A tryptophan sits among the helices of the site studied here, on a ChlI/MoxR AAA lid domain-containing protein from the TACK group of archaea. The binder is a nanobody, numbered sequentially along its chain. All structures and binding verdicts here come from computation, not experiment.

Target: MKKYIVEIVNKIRSMKEIRIGPGPRASIWLYKGSRALAFIEGRGYVIPDDVKKIALLAIPHRFKLKPEVDIEPIEIVRKALEEVEVPKL

Starting nanobody: QVQLVESGGGLVQAGGTLKLSCAASGSTSNIGMMAWYRQAPGKQRELVASILLDEMPDYADSVKGRFTISKDNAENTLYLRMNSLKPEDTAVYYCKAVGLRGLPVTEYWGQGTQVTVSS

Predicted structure:
């Protein structure tokens, strides 16, 4: 699951709409948040859906878009989630 | 549907303290994140503080150590305690909530409350 988290963050950092990409703390927040969500859901393990939900909750405010971009930050996260391969394990 | 109503703004001298409140009502059991944003005249709206899953606070560097975010789950009310206020903190402060139900998630915004810090 850590590889998937890093891939999501790196995908966002590489998008043409991004002026300032997510910093190093974005991966830490995804990791900690996903584990907390799994615990709340009564699980001892993280699934890809936990990571997707936390990314949508926590990542939109951790990057800045170029001034000419007229897309909501949360939609940038959705696009990145659609483009990153979801792990099967 | 979630509704957010901010209060607690006002005029305060530099160095002062304010406490903002955001009362959430409606379908609040599905909220996964709440946050305070602010927008100063002529500037883009920026994050001030967030609380993830009611337990994990984070802060913008410009307010860290001065502001404290907290939530009263029994009253579904988000707070921002602002200490050591500076004129640069002058802005309209907005409450945001993000629903955790399904994908896609839903974002909700309040109407905002004005904070003015005089030198």

In the starting model, the binder's CDR2 lies against target W29 and nearby residues, including L37, I54 and R62, while CDR3 covers target K53, L56 and I74. Both loops reach target L57. Each mutant carries one swap and is compared with the template, the best design so far.

## Mutant 1: S50Q

What does S50Q do to predicted binding? It weakens it. Serine in CDR2 only grazes target H61, whereas glutamine presses against it. The added contact does not pay, perhaps because there is little room for a longer side chain.

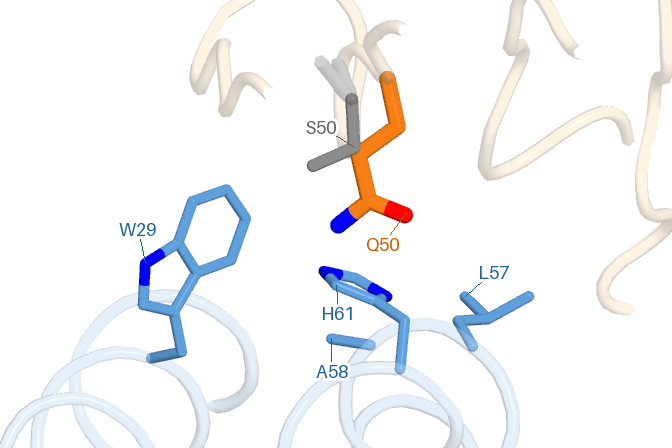
S50Q near target W29, L57, A58 and H61, with the old side chain gray, the new one orange and target residues blue. The close-ups each come from a single predicted structure, whose polar contacts are dashed; the discussion ignores those that don't recur across predictions.

## Mutant 2: N30F

Claim: N30F binds better than the template. Agree or disagree? Disagree; the two are predicted to be about equal. Neither asparagine nor phenylalanine at this CDR1 position makes steady contact with the target, so the ring has nothing to grip.

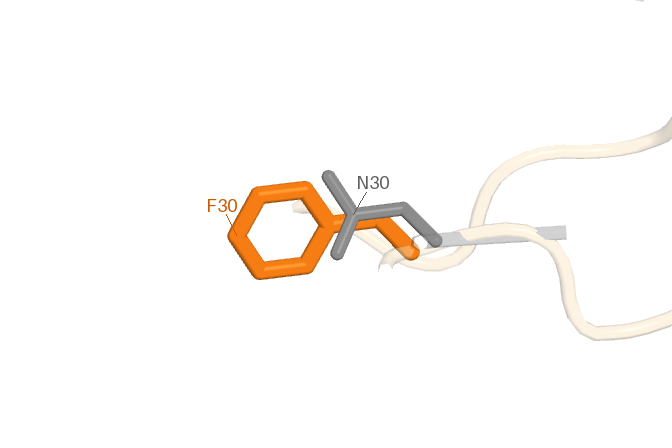
N30F, with no target residue close enough to draw.

## Mutant 3: L53F

Good or bad for binding: L53F? Bad, by prediction. This CDR2 leucine nestles among target A36, L37, I40 and I54. With phenylalanine, the complex cannot be modelled confidently, so its contacts are unknown. A rigid ring may be too bulky for this hydrophobic patch.

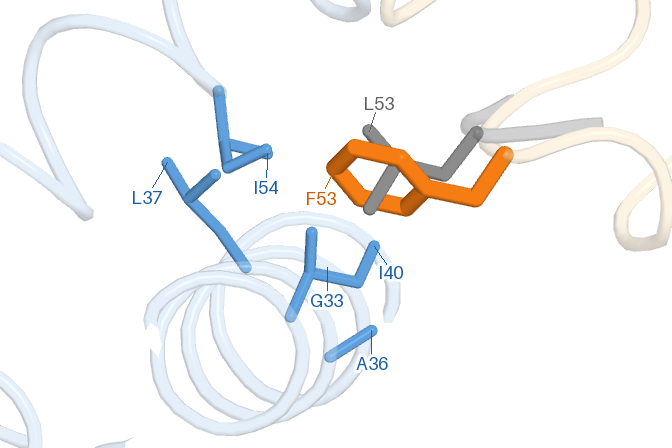
L53F near target G33, A36, L37, I40 and I54.

## Mutant 4: E55I

How does E55I affect affinity for the target? Predicted affinity increases. The CDR2 glutamate has no steady partner, while isoleucine brushes target A36. So light a contact explains little, though a nonpolar side chain plausibly suits the edge of this hydrophobic patch better than a charge. E55I joins the template.

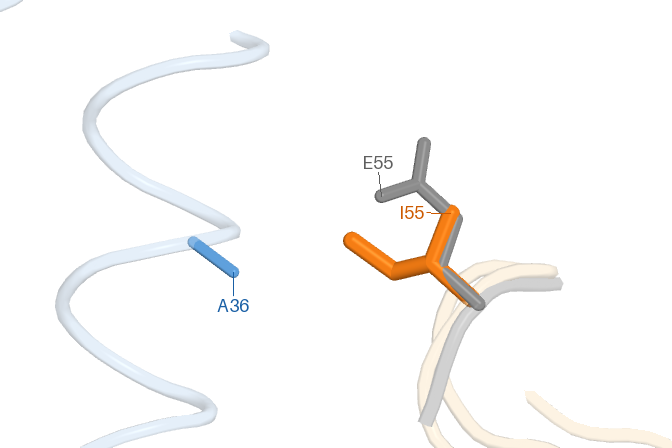
E55I beside target A36.

## Mutant 5: M33F

What does M33F do to binding? It is predicted to weaken it. Methionine in CDR1 rests on target L57; phenylalanine keeps that contact and adds target H61. The flexible methionine may fit this space more comfortably than a ring.

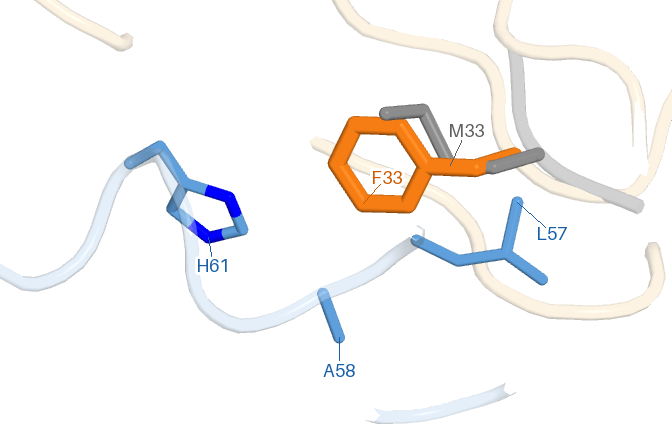
M33F near target L57, A58 and H61.

## Mutant 6: E107H

Is the E107H mutant a better binder than the template? No, it is expected to bind worse. The CDR3 glutamate lies against target I74, which histidine hardly reaches. The looser packing may account for the loss.

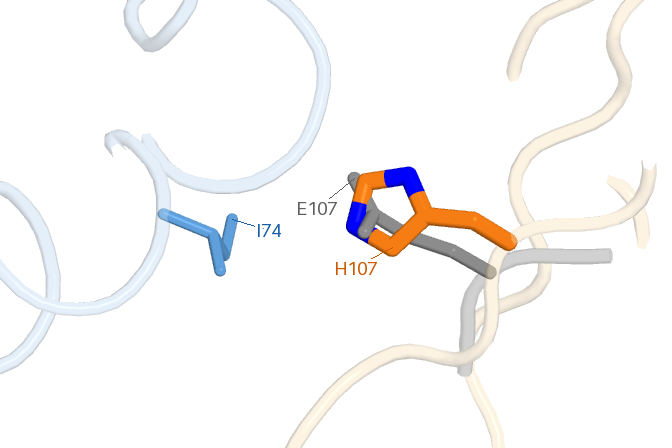
E107H beside target I74.

## Mutant 7: S29A

Is S29A good or bad for predicted binding? Neither. This CDR1 position has no lasting target contact as serine or alanine. Elsewhere, the template's salt bridge between binder D58 and target R25 disappears, suggesting that this pairing is dispensable.

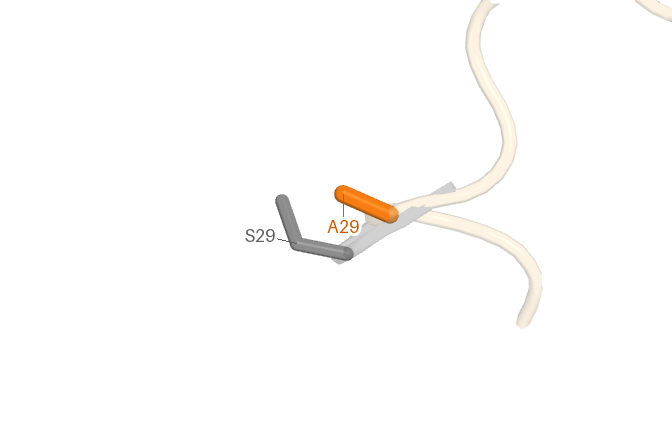
S29A, with no target residue within drawing range.

## Mutant 8: L103M

What is the effect of L103M on affinity? None is discernible in the prediction. The CDR3 leucine leans on target K52 and L56, and methionine keeps only L56. A similarly sized hydrophobic side chain seems sufficient.

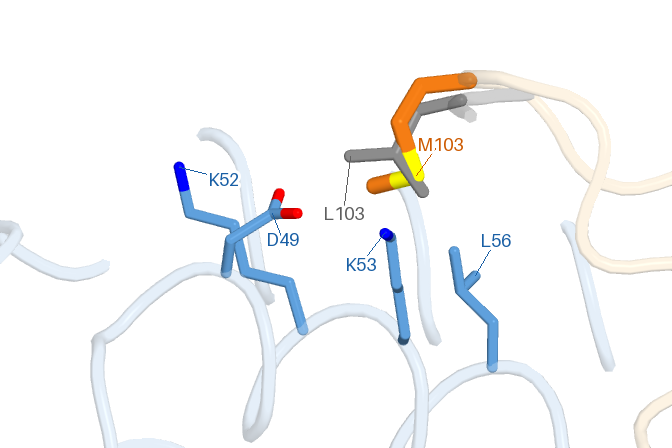
L103M near target D49, K52, K53 and L56.

## Mutant 9: P57G

What does P57G do to binding? Modelled binding weakens. Proline and glycine both just skim target W29, but binder L103 loses its contact with target L56, and binder D58 its bridge to target R25. Proline restricts the backbone while glycine frees it, so a looser CDR2 may be responsible.

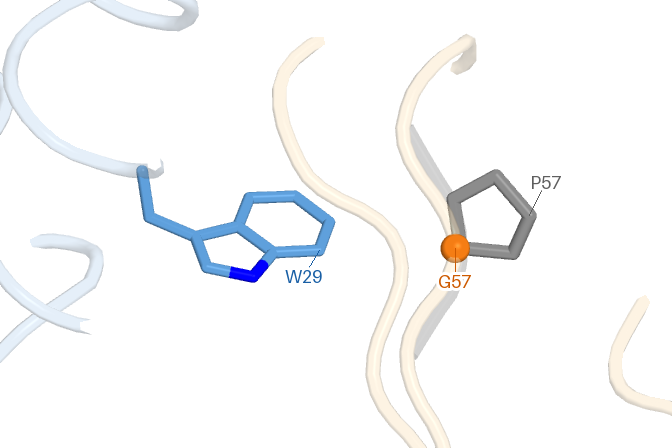
P57G beside target W29.

## Mutant 10: D58Q

Claim: D58Q improves on the template. Agree or disagree? Disagree; it is predicted to bind far worse. The CDR2 aspartate sits against target W29 and forms salt bridges with target R25 and R62. Neutral glutamine cannot form such bridges, which probably explains the drop, although the mutant's placement is too uncertain to read contacts from.

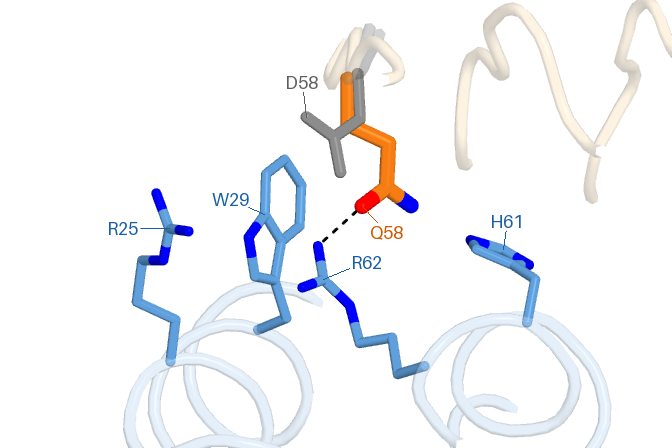
D58Q near target R25, W29, H61 and R62.

## Mutant 11: L52V

Good or bad for binding: L52V? Very bad, according to the prediction. This CDR2 leucine fits against target W29, I54, L57 and A58. Valine, one carbon shorter, retains only faint contact with I54 and A58, apparently leaving a hydrophobic hollow unfilled.

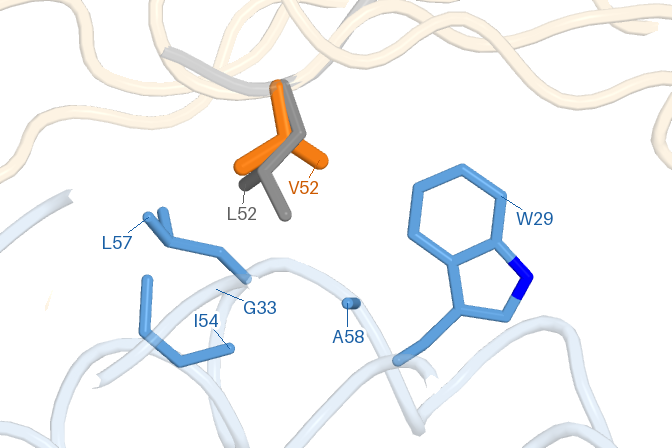
L52V near target W29, G33, I54, L57 and A58.

## Mutant 12: D58Y

How does D58Y change affinity? Computed affinity decreases. Tyrosine lies against target W29, H61 and R62, but the aspartate's salt bridges are gone, and binder L53 loses touch with target I54. Ring packing may partly compensate, since the drop is smaller than with glutamine, but both swaps point to a need for negative charge.

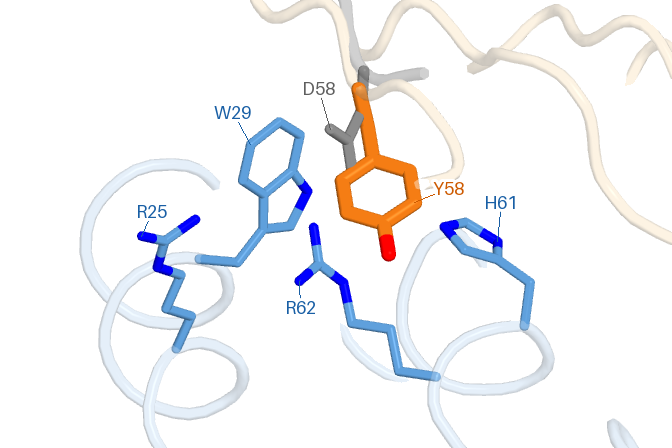
D58Y near target R25, W29, H61 and R62.

## Mutant 13: L52Y

What does L52Y do to binding? It is predicted to weaken it greatly. Leucine's snug contacts with target W29, I54, L57 and A58 give way to a complex with no reliable arrangement. With valine seemingly too short and tyrosine probably too large and polar, the hollow appears selective for size and shape.

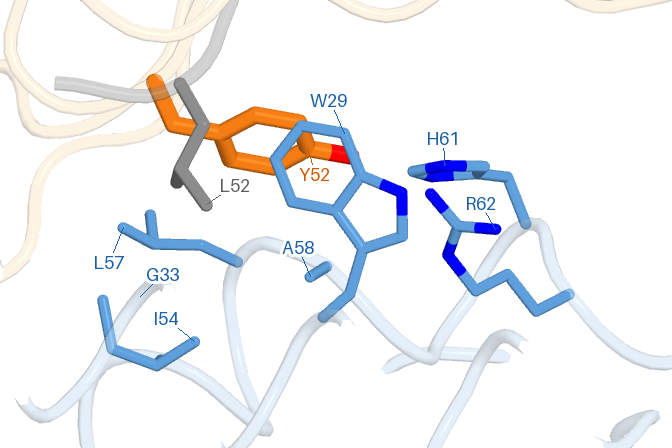
L52Y near target W29, G33, I54, L57, A58, H61 and R62.

## Mutant 14: P104R

Claim: P104R is a better binder than the template. Agree or disagree? Agree; it is predicted to bind far better. Both proline and arginine only graze target R78, so the side chain's own contacts do not explain the gain. Next door, however, binder L103 gains packing against target K53 and a backbone hydrogen bond to target R78. Removing proline may let CDR3 settle into a better fit. The gain comes despite binder D58 losing target R25 and binder E107 losing target I74. P104R joins E55I in the template.

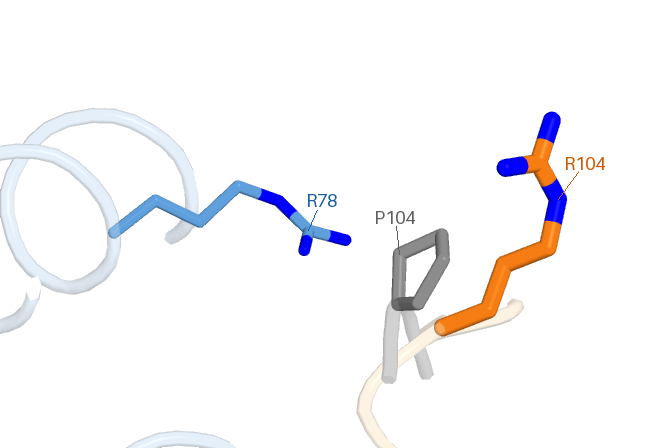
P104R beside target R78.

## Mutant 15: G32I

Is G32I good or bad for binding? The prediction is very bad. The CDR1 glycine lightly touches target L57, and isoleucine packs against it, but binder L52 loses target A58 and binder L53 loses target I54. The added bulk seems to push these CDR2 leucines out of place.

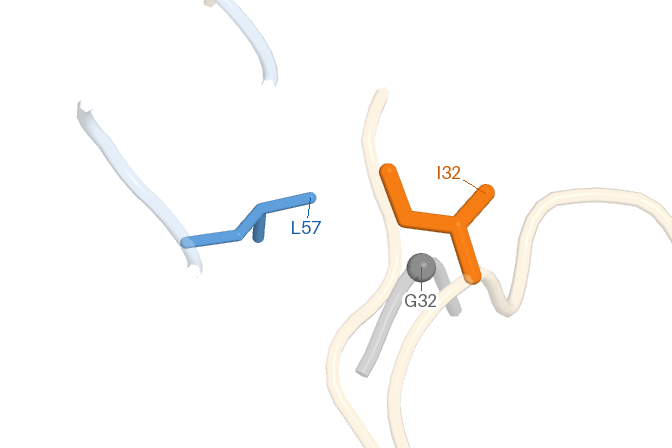
G32I beside target L57.

## Mutant 16: S50Y

What effect does S50Y have on affinity? Predicted affinity falls. Where serine brushes target H61, tyrosine contacts target W29 and H61 and hydrogen-bonds to target R62. As with glutamine, more contact brings no benefit, suggesting that this position needs to stay small.

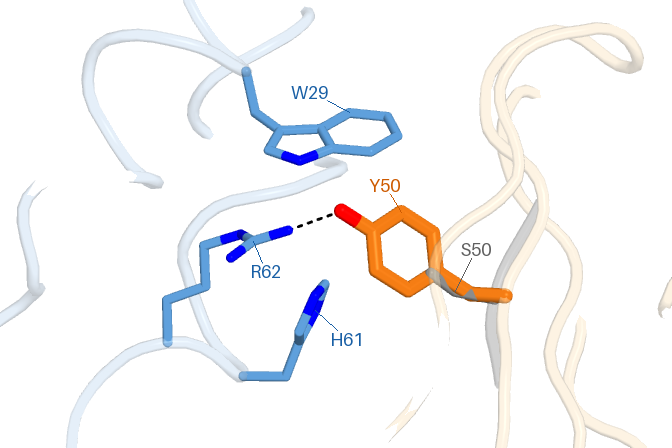
S50Y near target W29, H61 and R62.

## The resulting design

The best design overall carries E55I and P104R. It is predicted to bind far better than the starting nanobody, and its interface is modelled with confidence.

Final nanobody: QVQLVESGGGLVQAGGTLKLSCAASGSTSNIGMMAWYRQAPGKQRELVASILLDIMPDYADSVKGRFTISKDNAENTLYLRMNSLKPEDTAVYYCKAVGLRGLRVTEYWGQGTQVTVSS

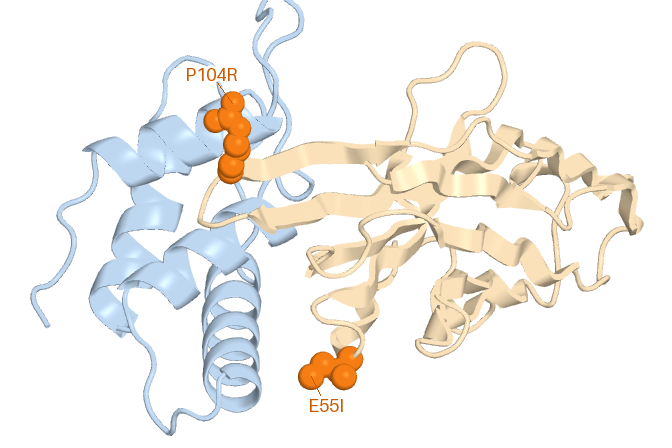
The whole final complex, with the target pale blue, the binder pale orange and side chains that differ from the start as orange spheres.

## What this target wants

The predictions favor a close-fitting hydrophobic core in CDR2: binder L52 against target I54, L57 and A58, and binder L53 against target A36, L37, I40 and I54. Beside them, binder D58 supplies a negative charge for target R62 while resting on target W29. Isoleucine is preferred to glutamate at binder position 55, and proline to glycine at 57.

In CDR3, they favor leucine or methionine at position 103 over target L56, and arginine over proline at 104, apparently for the sake of loop shape. Binder M33, V98 and L100 cover target L57, with binder L47, M56 and V105 completing the interface, though of these only M33 is tested.

The predictions argue against enlarging binder G32 or S50, putting rings at binder positions 33, 52, 53 or 107, shortening binder L52, and neutralizing binder D58. Swaps at binder positions 29 and 30, away from the target, change little. On this surface, extra contacts count for less than keeping the leucines seated and the aspartate paired.